A minibinder against a bacterial galactosyldiacylglycerol synthase

The target was a bacterial galactosyldiacylglycerol synthase, or possibly one domain of it, with the sequence: MINLYDTHGRPLGSISETHLQFLIDSMEEESLDDQDYYLEAATLDYLEARGADMELVHFLRGLLGDHTGLTVRWSRD

The starting binder, a helical minibinder of 83 residues, had the sequence: SVEKEIESLKEIAKEEKDKTIKQTLRILVPLFEMMHELKKKGILNGHYYTLVSISQALIKSVKKRDKKIGEIVKNILESVINN

Predicted structure:
């Protein structure tokens, strides 16, 4: 189980290992030292176009809400 | 050539220090590759134009943070679309 946090350490929810691997594959080509992602509407549209399952896309869109962008950080617990 | 310009984008992304710009440039690479492949196959449908729209939105985001890089990437997009 992968936990997500905002930049203030506030919990945002969790995603599966499979969802995390899809994000890594979609947004990182060489490095695994990026543990935060900047999400905006276009980022989520890209993930959907790349084939993200709708559970993941709907969850992330809910986190973004009306904000222009949101930085999320992940950790394994 | 389009392939050379996409390789140039990969190099720009590698050298970029701003994490947000770097991430966005990394995303633009597969977007441009997908658009290029569809255009080579003559598949210019709604999916293709959705990729164009996503790319344009991401480039707008890049321009807000770094106008120079945003213009470079915009020119690469135009090459992908027009060739």
């Amino acid at each position: 189980m992968i936990n997500l946090y905002d930049t203030h350490g506030r919990p945002l929810g969790s995603i599966s290992e499979t969802h995390l691997q899809f994000l890594i594959d979609s947004m990182e080509e060489e490095s695994l030292d990026d543990q935060d992602y900047y999400l905006e509407a276009a980022t989520l549209d890209y993930l959907e176009a790349r084939g993200a399952d709708m559970e993941l896309v709907h969850f992330l869109r809910g986190l973004l809400g009306d904000h222009t962008g949101l930085t999320v950080r992940w950790s394994r617990d | 050539s389009v392939e050379k310009e996409i390789e140039s984008l990969k190099e720009i992304a590698k050298e970029e220090k701003d994490k947000t710009i770097k991430q966005t440039l990394r995303i633009l690479v597969p977007l441009f590759e997908m658009m290029h492949e569809l255009k080579k196959k003559g598949i210019l449908n709604g999916h293709y134009y959705t990729l164009v729209s996503i790319s344009q939105a991401l480039i707008k985001s890049v321009k807000k943070r770094d106008k120079k890089i945003g213009e470079i990437v915009k020119n690469i997009l135009e090459s992908v679309i027009n060739n």

The site on the target combined a short strand carrying Y37 and Y38, a helix running through A42, D45, Y46 and R50, and M27 from another helix. Nearby loops supplied the acidic residues E29, D34 and E40. All structures described here were predicted, and every effect on binding was computed from those predictions rather than measured.

The starting binder met this surface with two helices. From its helix 2, T20 rested on target Y38, while Q23 lay against target M27 and Y37 and hydrogen-bonded to the backbone of Y38. Binder R26 formed a salt bridge with target D34, and binder I27, P30 and L31 gathered around target Y46, with I27 also reaching target M27. From helix 3, I54 touched target D45 and Y46, L58 sat on target A42, and S61 hydrogen-bonded to target E40. Each trial changed the binder and was compared with the current lead, the best design up to that point.

The first trial combined L31K with I54L, and predicted affinity fell sharply. Both original side chains had lain against target Y46, and without them the binder could not be placed with confidence. Lysine brings a charge to a nonpolar contact, and leucine branches at a different carbon from isoleucine, so either could have spoiled the fit around the ring.

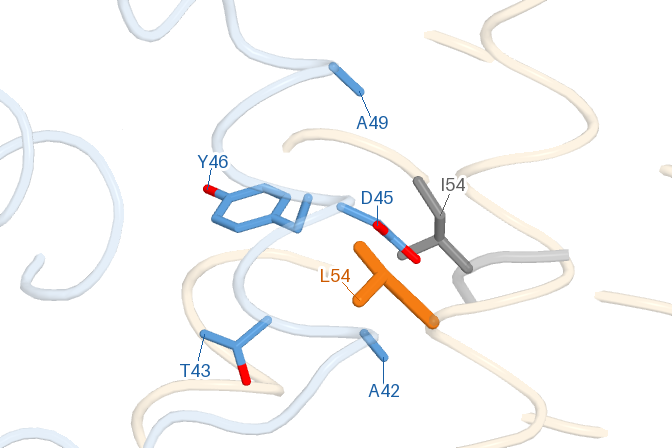
I54L is laid onto the earlier design's pose near target D45, Y46 and A49, with the old side chain gray, the new one orange and target residues blue. The close-ups each come from a single predicted structure, whose polar contacts are dashed; the text goes by what most predictions agree on, which may be fewer bonds.

With Q23F and L58I, the second trial was predicted to bind far more weakly. No reliable pose remained to show what became of the contacts with the target's strand and A42. Phenylalanine cannot make glutamine's hydrogen bond to the backbone of target Y38, a plausible cause, although the reshaped side chain at binder position 58 may have contributed.

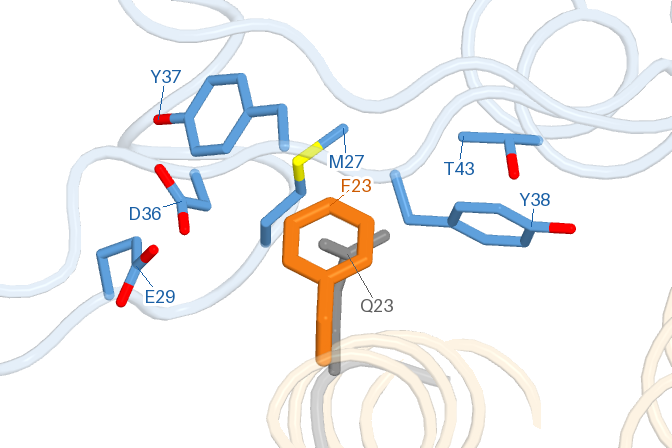
Q23F is shown with target M27, Y37 and Y38.

The third trial, T20V with R26M, left computed binding about where it was. Valine, close to threonine in shape, kept the contact with target Y38. Methionine gave up the salt bridge to target D34 and leaned on target E29 instead. That bridge therefore seemed dispensable, though the two changes could have offset each other. Neither was kept.

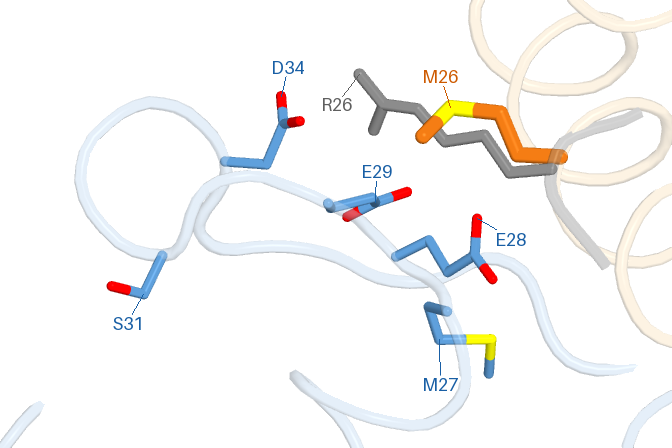
R26M appears beside target E28, E29 and D34.

K19T and L58Y, in the fourth trial, brought a large predicted loss. Binder K19, on helix 2, had only grazed target D34 and D36, whereas L58 had sat directly on target A42. A tyrosine may be too bulky for that close approach between helices, but the variant had no dependable pose and the changes were not separated.

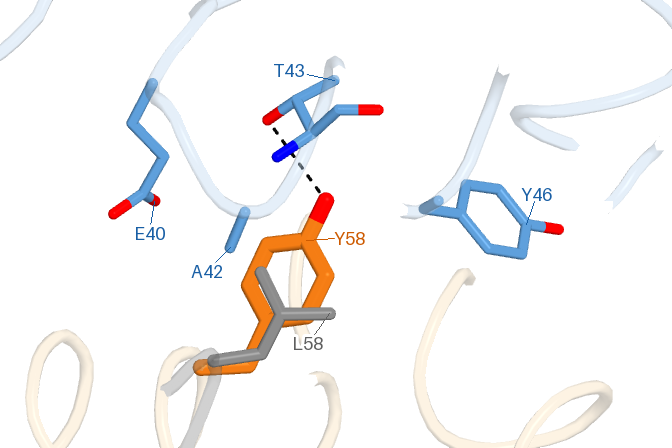
L58Y is drawn with target E40, A42, T43 and Y46.

In the fifth trial, I76T on helix 4 was computed to be unfavorable. Neither residue made a steady contact with the target, so the interface did not explain the result. A smaller, more polar side chain may have weakened the binder's own packing.

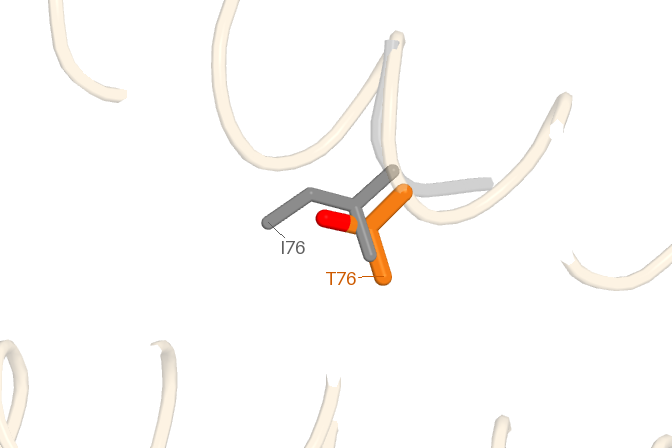
I76T is shown with no target residue near enough to draw.

The sixth trial paired Q23W with R26S, and computed binding went down steeply. The changes removed the side chains that had bonded to the backbone of target Y38 and to target D34, and the binder's placement became uncertain. Since R26 had already been replaced without evident cost, suspicion fell mainly on the large ring at position 23.

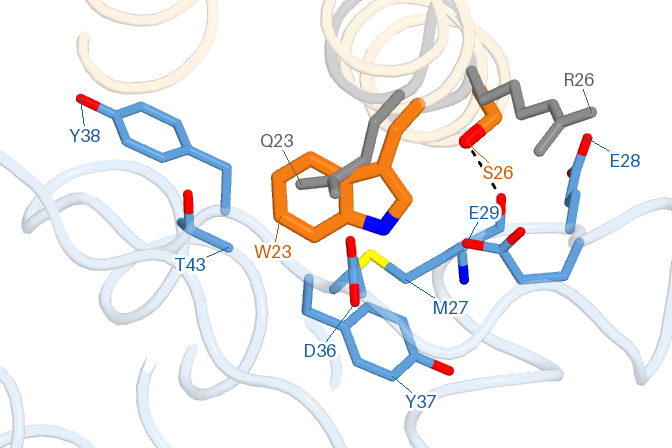
Q23W and R26S are shown with target M27, E29, Y37 and Y38.

The seventh trial introduced D18N and T20I, and predicted affinity rose. Binder residue 18, in a loop, had no steady target contact before or after. Isoleucine at position 20 lay on target Y38 as threonine had, offering the ring more nonpolar surface, and binder R65 on helix 3 gained a hydrogen bond to the same tyrosine. Better coverage of Y38 was a reasonable explanation, but neither change could be credited alone. Both passed into the current lead.

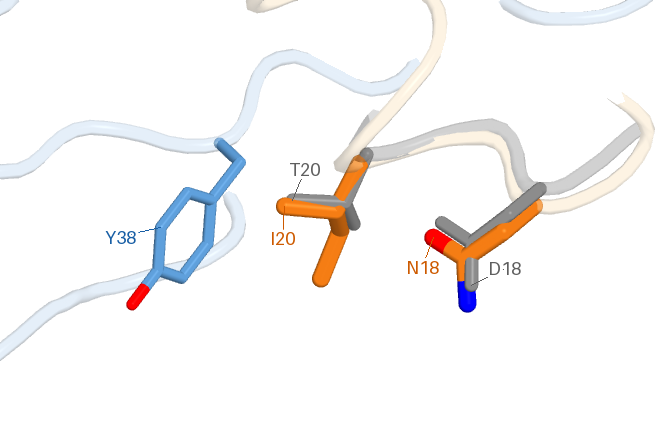
T20I and D18N are drawn with target Y38.

P30T, the eighth trial, gave a predicted gain. In the current lead this proline only brushed target Y46 and R50, whereas threonine settled against Y46. Proline also lacks the backbone NH that a helix uses for hydrogen bonding, so its replacement may have steadied helix 2 as well as improving the contact. P30T was carried forward with D18N and T20I.

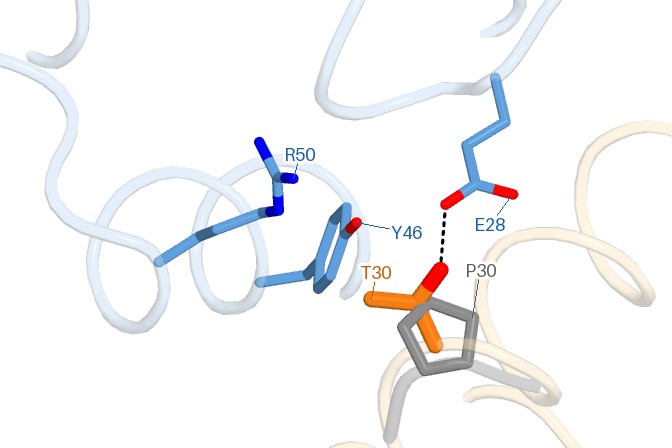
P30T appears with target E28, Y46 and R50.

The ninth trial, L31P, was computed to be strongly unfavorable. Leucine had been part of the cluster around target Y46, and the proline variant found no convincing position on the target. The change probably both removed a nonpolar contact and distorted the helix that presented the neighboring ones.

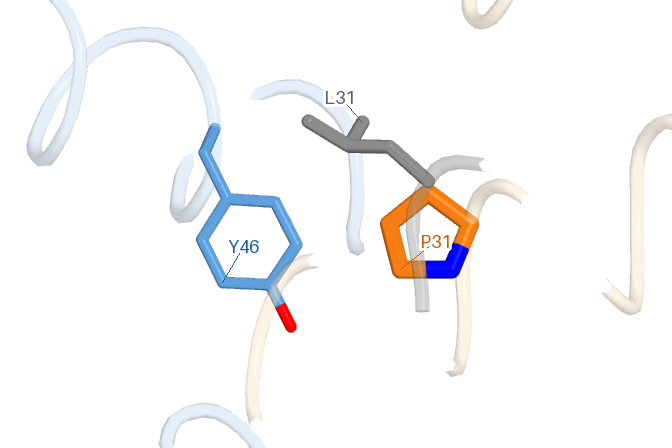
L31P is laid onto the earlier design's pose beside target Y46.

After I27M in the tenth trial, predicted affinity was essentially unchanged. The lead's isoleucine touched target Y46, and the longer methionine reached target M27 and T43 as well. Meanwhile binder Q23 lost its packing against target Y38. The wider reach brought no net benefit, and isoleucine stayed.

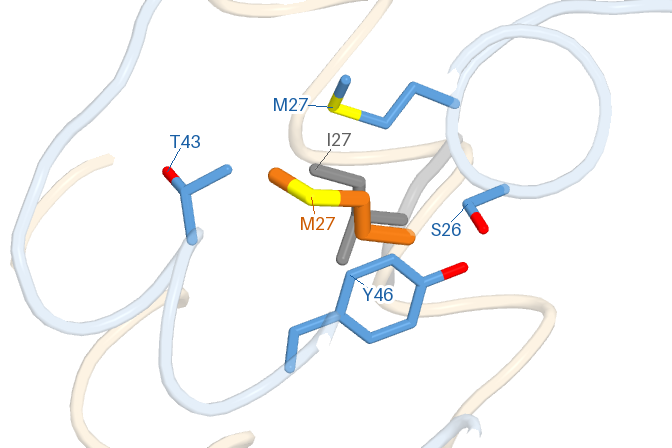
The binder change I27M is shown with the target's M27, T43 and Y46.

I20V, the eleventh trial, made little difference to computed binding. Valine still rested on target Y38, although binder R65 lost both its hydrogen bond and its packing there. Either branched nonpolar residue thus appeared adequate at position 20, and the R65 contacts seemed to count for little. The current lead retained I20.

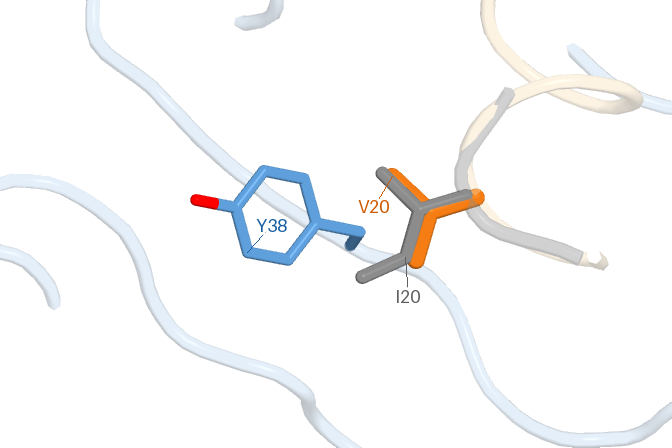
I20V is drawn next to target Y38.

The twelfth trial joined Q23K to S61H and was predicted to bind much more weakly. The original residues had hydrogen-bonded to the backbone of target Y38 and to target E40, respectively, and no trustworthy pose survived their replacement. Lysine might seem suited to so acidic a site, but charge apparently could not make up for the loss of polar groups with the proper length and geometry.

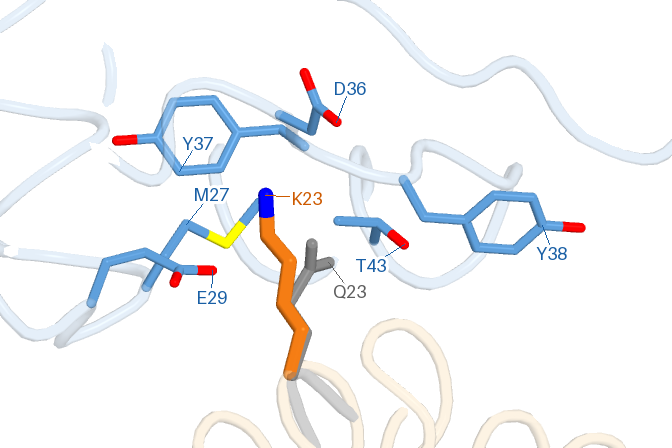
Q23K is laid onto the earlier design's pose near target M27, E29, D36 and Y38.

Q23S stood alone in the thirteenth trial, and predicted affinity fell. In the current lead, glutamine lay against target M27 and Y38 and bonded to the Y38 backbone, while serine scarcely reached M27. Binder R65 also lost its packing on target Y38, and a new contact between binder L58 and target E40 did not compensate. This single change suggested that position 23 needed glutamine's reach as well as its polarity, in keeping with the paired trials that had put phenylalanine, tryptophan or lysine there.

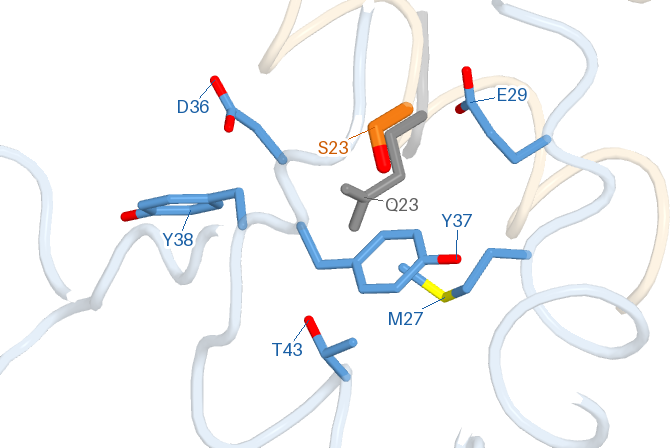
Q23S appears with target M27, Y37 and Y38.

In the fourteenth trial, T24K on helix 2 sent computed binding down. Threonine had made no steady target contact, whereas lysine lay on target Y38 and formed a salt bridge with target E40. Binder R65 lost its hold on Y38, but that had happened without penalty with I20V, so the contacts did not fully explain the loss. Confining and partly desolvating a flexible, charged side chain may have cost more than the bridge returned.

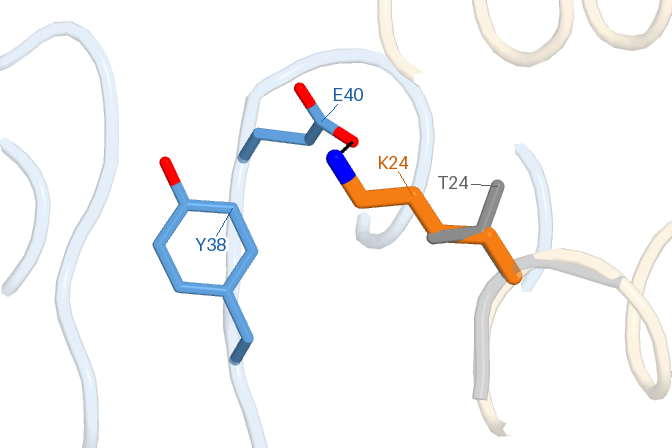
T24K is shown with target Y38 and E40.

A large predicted loss followed S61P in the fifteenth trial. The hydrogen bond to target E40 gave way to a glancing contact, and the binder shifted on the target. Binder Q23 lost its packing on target Y38, and R65 lost both of its contacts there. Proline has no hydroxyl to offer a carboxylate, and it probably also disturbed helix 3, spreading the damage.

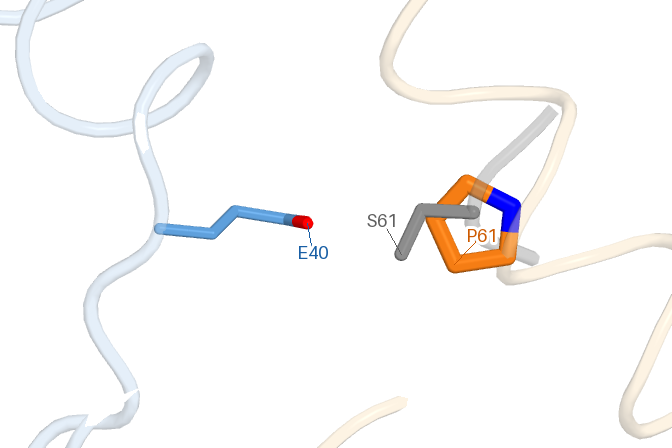
S61P is drawn beside target E40.

The sixteenth trial, L51M with S61G on helix 3, was computed to be unfavorable. Binder L51 had just skimmed target A49, and methionine made no steady contact. Glycine gave up the hydrogen bond to target E40, and binder R65 no longer packed against target Y38. The missing hydroxyl and glycine's low helix propensity were likely causes, though a share for L51M could not be excluded.

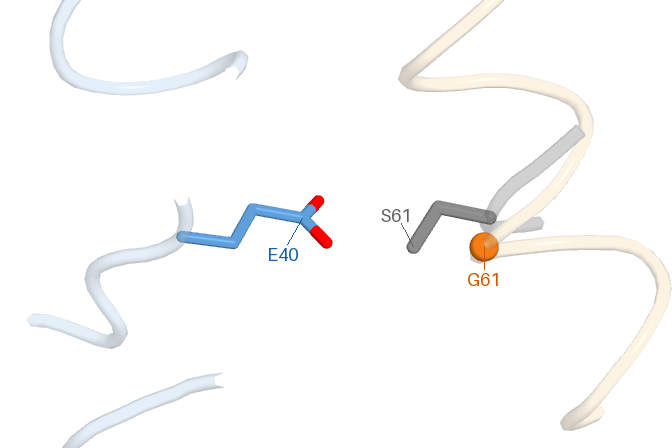
S61G is shown with target E40.

The best design overall came from the eighth trial, carried D18N, T20I and P30T, and was predicted to bind far more tightly than the start. Its sequence was: SVEKEIESLKEIAKEEKNKIIKQTLRILVTLFEMMHELKKKGILNGHYYTLVSISQALIKSVKKRDKKIGEIVKNILESVINN

Its interface was modelled with confidence. Alongside the contacts around target Y38, E40, A42 and Y46, binder K19 now made the salt bridge to target D34, and binder H47 rested on target A49.

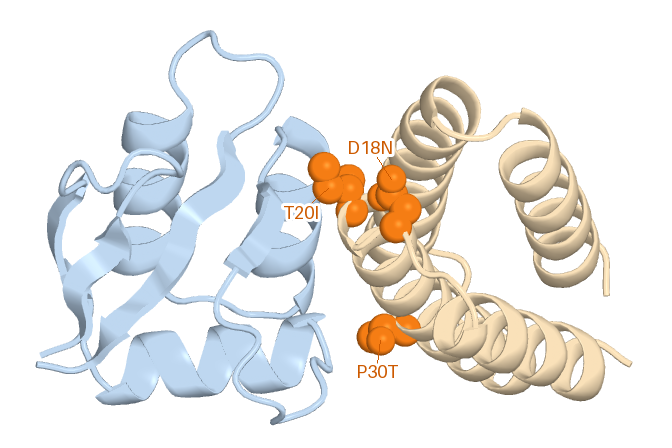
The whole final complex is shown with the target pale blue, the binder pale orange and the side chains that differ from the start as orange spheres.

Taken together, the predictions favored a binder that covered the target's Y38 and Y46 while keeping two well-placed hydrogen bonds. Target Y38 was suited by isoleucine or valine at binder position 20. Target Y46 was suited by a largely nonpolar cluster of isoleucine or methionine at 27, threonine at 30, leucine at 31 and isoleucine at 54, with leucine at 58 on target A42, although 54 and 58 were changed only alongside other positions. The hydrogen bonds came from glutamine at 23 to the backbone of target Y38 and from serine at 61 to target E40, and every variant that altered either residue lost predicted affinity. The contacts of binder R26 and R65 appeared less important. The predictions disfavored proline at the interface positions 30, 31 and 61, a polar replacement for I76 away from the site, variants with aromatic rings at 23 or 58, and those with lysine at 23, 24 or 31, even where it made a new salt bridge.